A binder for this site on a bacterial PII family protein has a mixed chemical problem to solve. The surface offers β-strand backbone with polar groups to satisfy, hydrophobic side chains on strands and helices to cover, and a scattering of charges to accommodate. The binding effects and structures described here were all computed, and none was measured.

Target sequence: MKGGLTVDESFKLIVTIVNKGKASKVVGASKRAGAEGGTILFGRGTAKRSFLDFLGINFAPEKEIILTLVKEDKVKDVLQAITDEVKLNKPGNGIGFVINIKELLGVIHLLKNAGGNLNDRGL

Starting minibinder, 75 residues: MTEFEKRLAAVLEKYGLKLEDLYILDFQVPSEEAAEELVKLSEGDNSGHPNFGVLIDSYKEGDKVFAKIYIYRKN

Here is the predicted structure of the unmutated complex.
């Protein structure tokens, strides 16, 4: 075993893509369920209608992207809380997926884009 | 071809897709370092979803840095 116990702690990044105006609900649900930190980014997305329907994403191009840092043992709870809050299981509300983190320090830079610390990023 | 373009081409060929078949999401990120971390996250098979995959590229426009997420359907 190479690192200490703190180095072996596993984190994931939840990416949530929702319609404009919904990010605060995602952040609130994530924080309530125990997420470590997160940030809101703003973007535009497009696809053919049939693929939007497959993904459950509304055709409106303005989207909010929430990057949420979560310990492995909290991923299921946080993802479920987000899903329930913004109804990701229903068409048109958005999509959430999980990305493995190779290097935690680099992800911390992603989360500091708004100027807060990791544990106090409005989650 | 860049390394990203090689990965994109491989995905399109593997799943019989055209670029127009993807969801493409563009967003500004706060720094080149943030963009690089997102790109690294998309390298290799890192999506846990059985039905779609994710590729991420980055680019600059003037002084601003952007990430571009490509979501594709797995067959």
């Amino acid at each position: 075993m190479k690192g200490g116990l703190t180095v072996d702690e596993s984190f994931k990044l939840i990416v949530t893509i929702v319609n404009k105006g919904k990010a605060s609900k995602v952040v609130g649900a994530s924080k309530r369920a125990g997420a470590e930190g997160g940030t809101i980014l703003f973007g535009r997305g497009t696809a053919k209608r049939s693929f939007l329907d497959f993904l459950g994403i509304n055709f409106a191009p303005e989207k909010e992207i929430i990057l949420t840092l979560v310990k492995e043992d909290k991923v299921k709870d946080v993802l479920q809380a987000i899903t329930d809050e913004v109804k990701l299981n229903k068409p048109g509300n958005g999509i959430g997926f999980v990305i493995n983190i190779k290097e935690l320090l680099g992800v911390i830079h992603l989360l500091k884009n708004a100027g807060g610390n990791l544990n106090d990023r409005g989650l | 071809m860049t390394e990203f373009e090689k990965r994109l081409a491989a995905v399109l060929e593997k799943y019989g897709l055209k670029l127009e078949d993807l969801y493409i999401l563009d967003f500004q990120v706060p720094s080149e370092e943030a963009a690089e971390e997102l790109v690294k996250l998309s390298e290799g098979d890192n999506s846990g979803h059985p039905n779609f995959g994710v590729l991420i590229d980055s680019y600059k426009e003037g002084d601003k840095v952007f990430a571009k997420i490509y979501i594709y359907r797995k067959n």

In the starting model, the binder's first strand paired with the target strand carrying R44 and T46. Its second helix lay against target I99, G106 and L110, while its other strands met target F51, F54, L55 and F97. Each trial was built on the current lead and compared with it.

The first trial swapped Y to T at position 23, E to S at position 33 and E to W at position 37, and ranked far worse. The variant could not be placed reliably on the target. Binder Y23, on the first strand, had nestled among target G45, T46, A47, F51, L52, L55 and I57, so losing its ring is a plausible cause, although the helix swaps may have contributed.

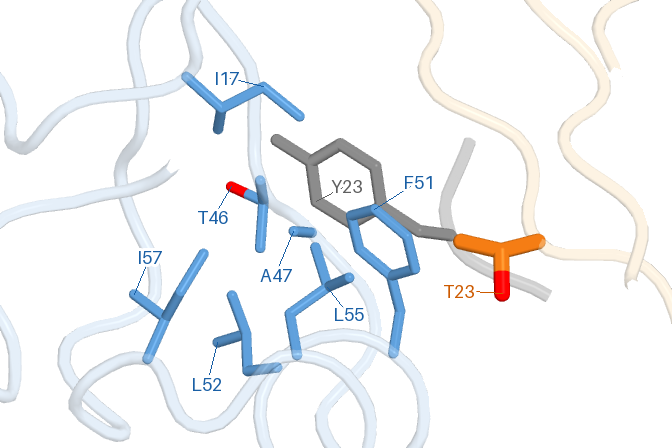
Y to T at position 23 near target F51, L52, L55 and I57, with the old side chain gray, the new one orange and target residues blue. These views use one predicted model apiece and draw its polar contacts as dashes; a bond that most other predictions lack is treated as absent in the text.

Swapping E to T at position 37 ranked better and became the current lead. On the second helix, the glutamate had touched target G106 while sitting near the like charge of target E103. Threonine kept that contact and added target V107 and L110. Relief of repulsion and a snugger fit between helices probably both helped.

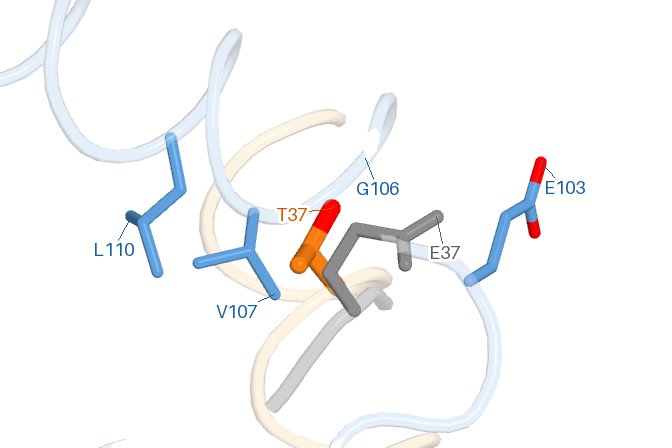
E to T at position 37, with target E103, G106, V107 and L110.

Next came E to L at position 20, A to I at position 34 and R to Y at position 73, which together scored far below the current lead. No dependable binding pose emerged. Binder E20 had formed a salt bridge from its loop to target K48, A34 had grazed target L110, and R73 had rested on target F51 and F54. Lost charge pairing or added bulk could be responsible.

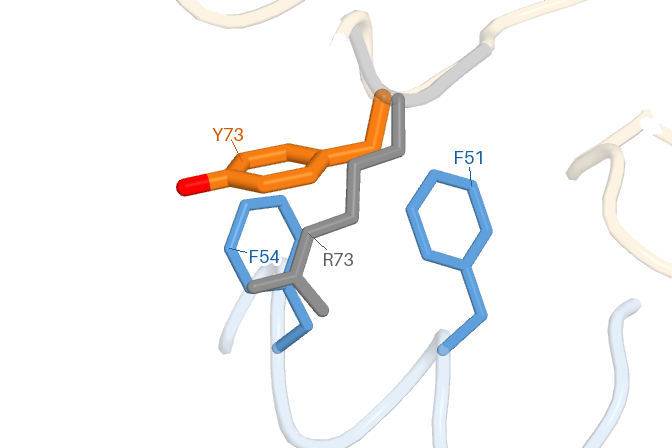
R to Y at position 73, overlaid on the earlier pose beside target F51 and F54.

T to L at position 37 was predicted to diminish binding. Leucine reached target G106 and L110 but missed V107, and binder N46 lost its contact with target I99. The position seems to suit compact threonine better than either longer side chain, even a hydrophobic one.

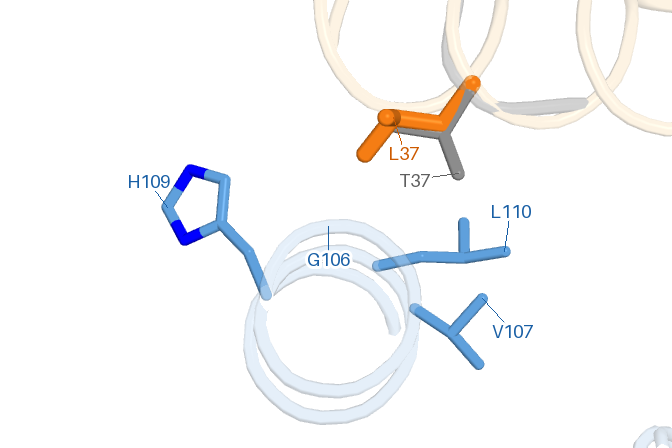
T to L at position 37, facing target G106, V107, H109 and L110.

A trial combining G to E at position 48, N to K at position 51 and I to M at position 69 scored above the current lead, and all three swaps were carried forward. Where the loop glycine had only brushed target V98, glutamate made a backbone hydrogen bond to it, lay against target N100 and formed a salt bridge with target K12. Binder K51 stayed on target F54, and binder M69, on the third strand, just reached target V15, I17 and F97. Binder Q28 also gained a backbone hydrogen bond to target F42, and binder L41 met target V107. The better-anchored loop is an attractive explanation, but no swap was tested alone.

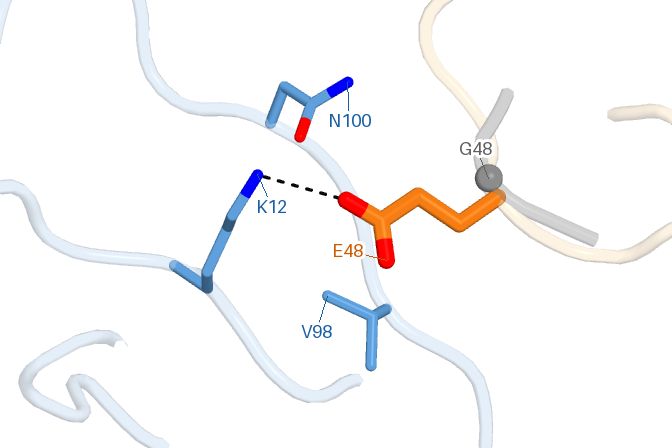
G to E at position 48, with target K12, V98 and N100.

Swapping Y to H at position 23, I to N at position 24 and L to Q at position 25 ranked far worse, leaving the pose uncertain. Binder L25 had covered target I17 and I65, next to the patch occupied by the tyrosine. Making this stretch of strand polar probably left those greasy surfaces without a suitable partner.

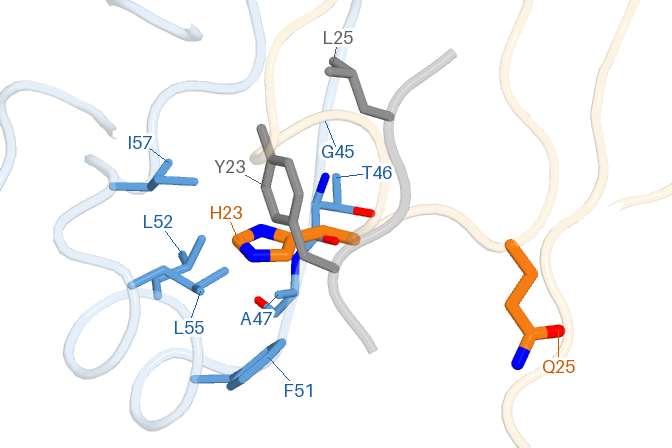
Y to H at position 23 and L to Q at position 25, overlaid on the earlier pose near target G45, T46, F51 and L55.

On its own, Y to L at position 23 was predicted to diminish binding sharply. Leucine retained target G45, A47, F51 and L55 but lost T46, L52 and I57. Along the strand, binder L25 came away from target R44 and I65, and binder Q28 lost its backbone bond. Hydrophobicity alone was apparently insufficient, and the broad ring may help seat the whole strand.

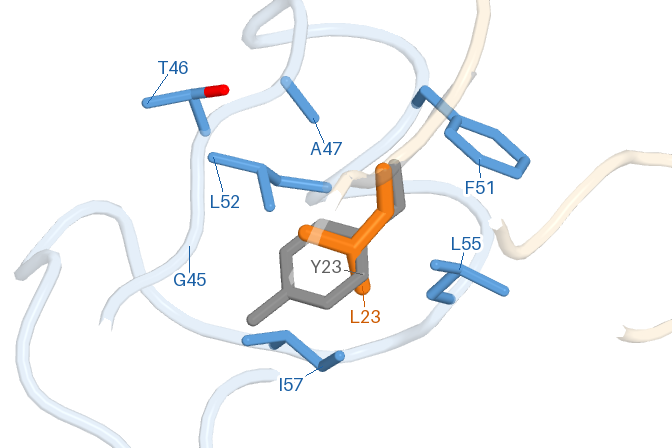
Y to L at position 23, among target A47, F51, L52, L55 and I57.

I to S at position 24 left the ranking essentially unchanged, so the current lead stayed. Both residues bonded to target T46 through the backbone, an interaction that asks little of the side chain.

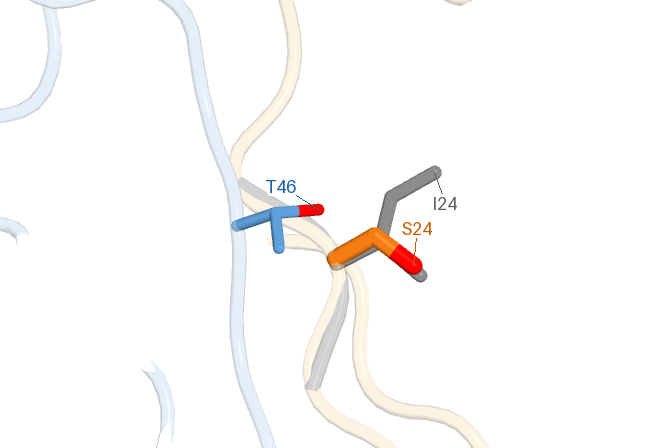
I to S at position 24, opposite target T46.

With E to S at position 33, the design scored about level with the current lead. The helix glutamate had lain against target H109 and hydrogen-bonded to it, whereas serine only skimmed target N113. Binder N46 also lost contacts with target N100. These interactions seem to have contributed little overall.

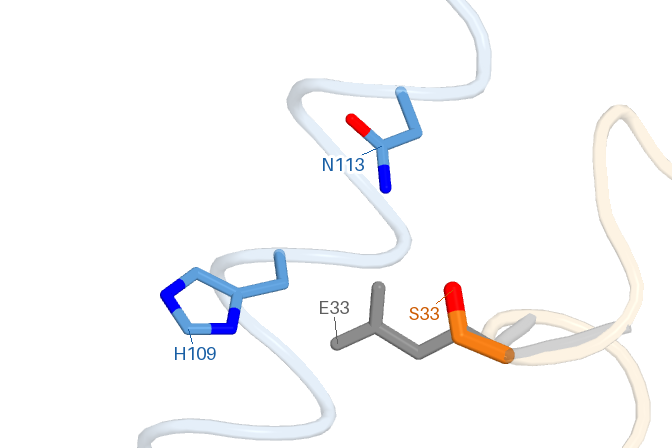
E to S at position 33, near target H109 and N113.

Y to K at position 23, E to Q at position 33 and E to K at position 48 together ranked far worse, and gave no trustworthy pose. One lysine replaced the ring in a hydrophobic patch, and the other reversed the charge that had paired with target K12. Either could have been costly.

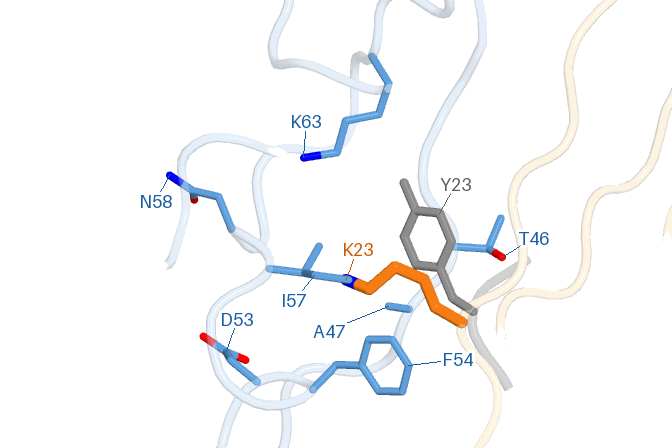
Y to K at position 23, with target T46, A47, D53, F54 and I57.

R to K at position 73 made no appreciable difference to predicted binding. From the third strand, lysine leaned on target F51 and F54 as arginine had, presumably because both offer the rings a long chain with a positive tip.

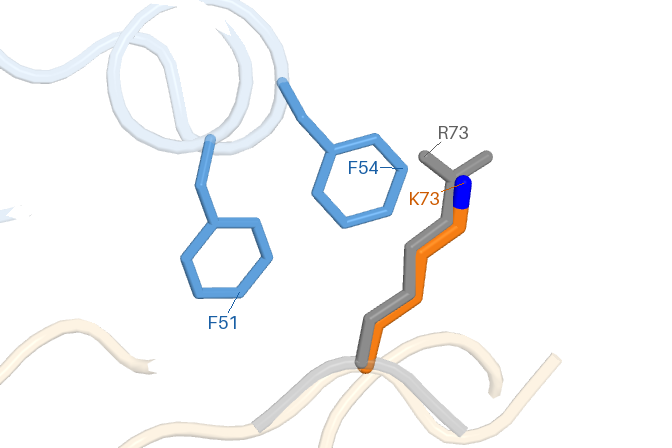
R to K at position 73, beside target F51 and F54.

The swap of P to L at position 30 scored below the current lead. In the loop after the first strand, leucine kept target N113 and A114 and added G115, but binder Q28 lost its backbone bond to target F42. Proline's rigidity may hold the end of the strand in a useful shape, outweighing the extra contact.

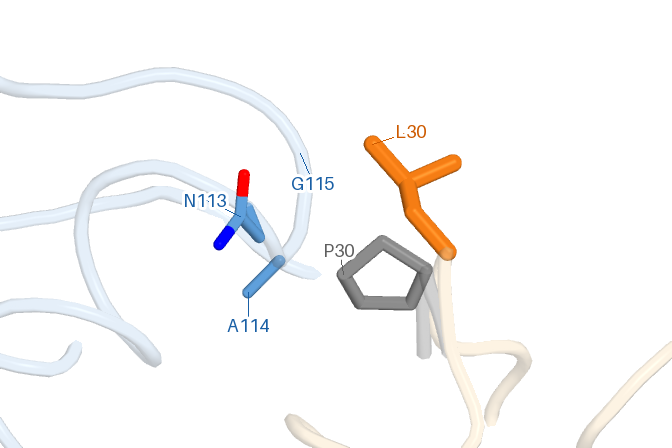
P to L at position 30, with target N113, A114 and G115.

I to E at position 24 ranked on a par with the current lead. The backbone bond to target T46 survived even with a charged side chain, again suggesting that this residue served mainly as part of the strand.

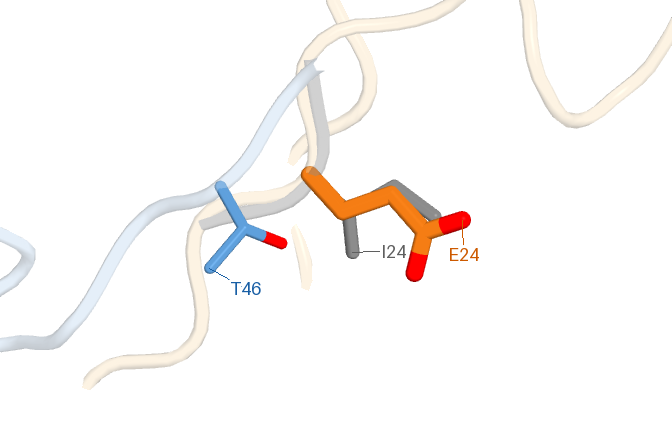
I to E at position 24, opposite target T46.

Combining Y to A at position 23, E to L at position 33 and A to P at position 34 was predicted to diminish binding greatly. Of the tyrosine's partners, alanine kept only target F51, and the strand lost contacts at binder L25 and Q28. The new leucine touched target L110 instead of H109, while the proline made no lasting contact and may have strained the helix. The emptied tyrosine site fits the earlier results, but cannot take all the blame here.

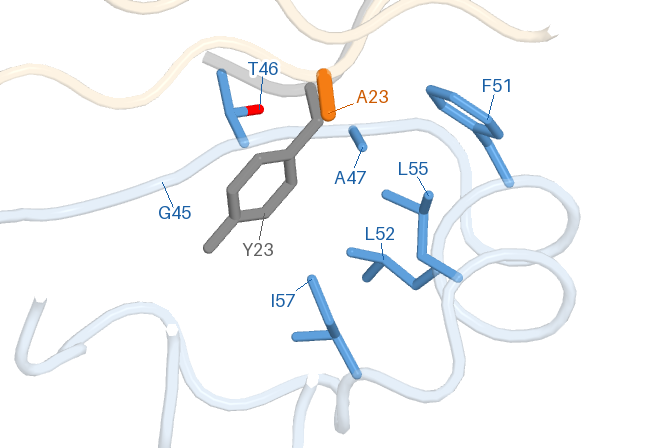
Y to A at position 23, among target F51, L52, L55 and I57.

D to E at position 26 scored much the same as the current lead. This strand residue kept its charge and its backbone bond to target R44. The bond between binder Q28 and target F42 disappeared, so its loss alone probably did not explain the earlier declines.

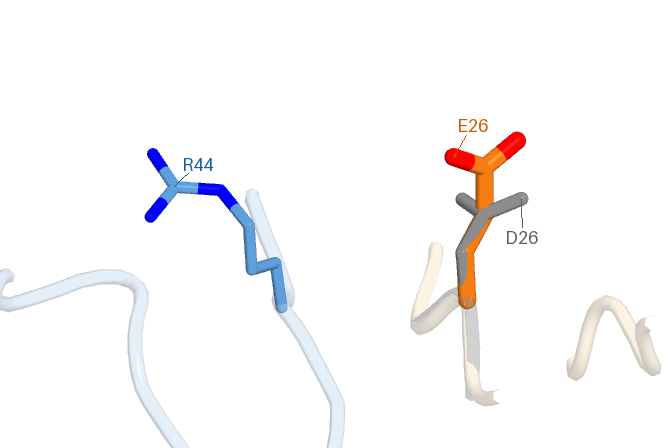
D to E at position 26, opposite target R44.

After E to T at position 33, predicted binding was about unchanged. Threonine had no persistent contact with the target, binder Q28 lost its backbone bond, and binder L41 left target V107. As with serine, the hydrogen bond to target H109 looked dispensable.

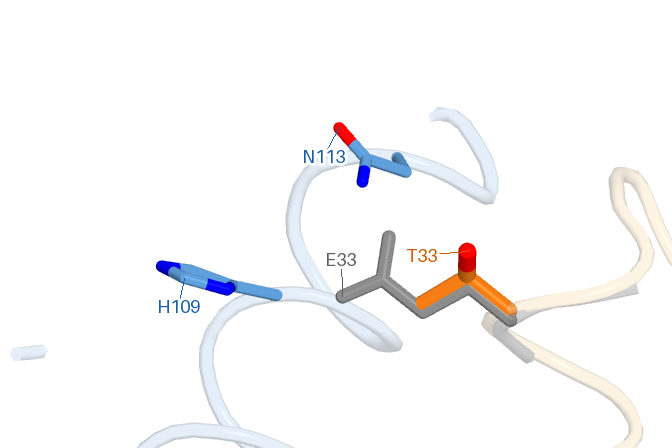
E to T at position 33, near target H109 and N113.

S to V at position 47 was predicted to boost binding, and this variant became the current lead. The loop serine had made only glancing contact with target F97 and V98, whereas valine settled onto target F97 and I99. Nearby, binder M69 closed on target F97, binder F52 met target I95 and binder E48 hydrogen-bonded to target N100, although binder N46 and E48 each gave up a contact. A small, branched nonpolar group likely covered this hydrophobic strand better than a hydroxyl could.

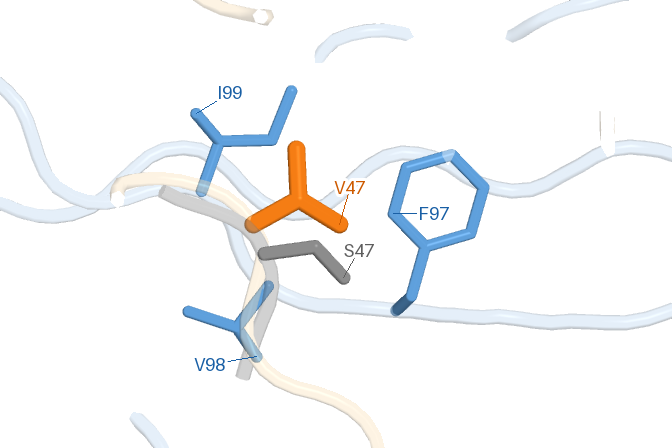
S to V at position 47, with target F97, V98 and I99.

The trial with I to H at position 24, L to V at position 25 and N to L at position 46 ranked worse. Histidine preserved the backbone bond to target T46, and the loop leucine added packing against target N100 and K102. Valine, however, kept only target I65, losing I17, R44, G45 and K63. Since position 24 had tolerated other swaps, shortening position 25 is the likeliest cause, though it was not isolated.

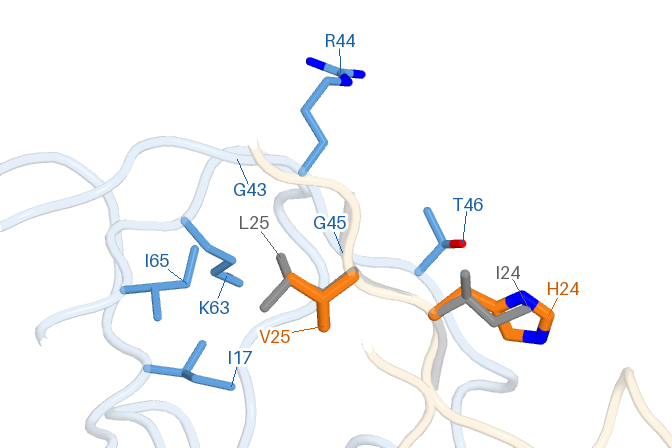
L to V at position 25 and I to H at position 24, with target I17, R44, T46, K63 and I65.

F to Y at position 27, L to A at position 41 and R to L at position 73 scored far below the current lead. The new tyrosine still lay on target L41 and I65, but the helix alanine lost target V107, and the new leucine lost target F51. Thinner packing at both places, or a hydroxyl brought against a nonpolar surface, could account for the drop.

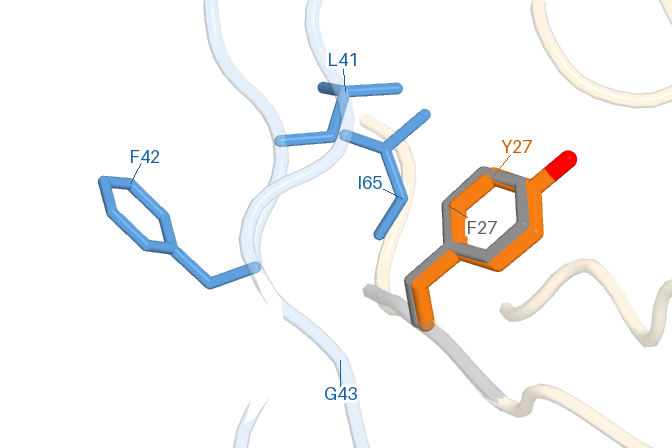
F to Y at position 27, beside target L41, F42, G43 and I65.

The best design overall carried E to T at position 37, S to V at position 47, G to E at position 48, N to K at position 51 and I to M at position 69. It ranked far better than the start, and its interface was predicted with confidence.

Final sequence: MTEFEKRLAAVLEKYGLKLEDLYILDFQVPSEEAAETLVKLSEGDNVEHPKFGVLIDSYKEGDKVFAKMYIYRKN

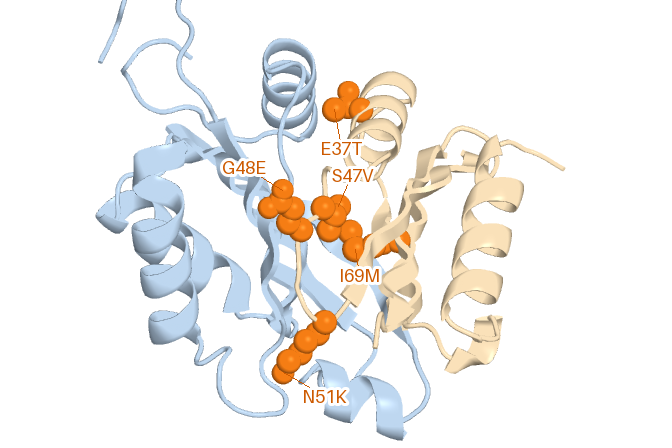
The final complex, with the target pale blue, the binder pale orange and side chains that differ from the start as orange spheres.

For this target, the predictions favored a binder strand paired with the backbone of target F42, R44 and T46 and carrying large side chains that pack well. Tyrosine at binder position 23 had the clearest support, since even leucine fell far short. Leucine at 25 and phenylalanine at 27 also looked worth keeping, as did leucine at 41 and arginine or lysine at 73, though the evidence against replacing them came from combined swaps. Elsewhere on the binder, the models preferred compact, uncharged threonine at 37, proline at 30 and a small hydrophobe at 47 against target F97 and I99. Glutamate at 48, near target K12, was favored together with lysine at 51 and methionine at 69.

Binder positions 24 and 33 tolerated different side chains, and 26 accepted either acid. The predictions argued against shrinking the strand's packing residues or making them polar, placing an acid near target E103, and lengthening the side chains at binder positions 30 and 37.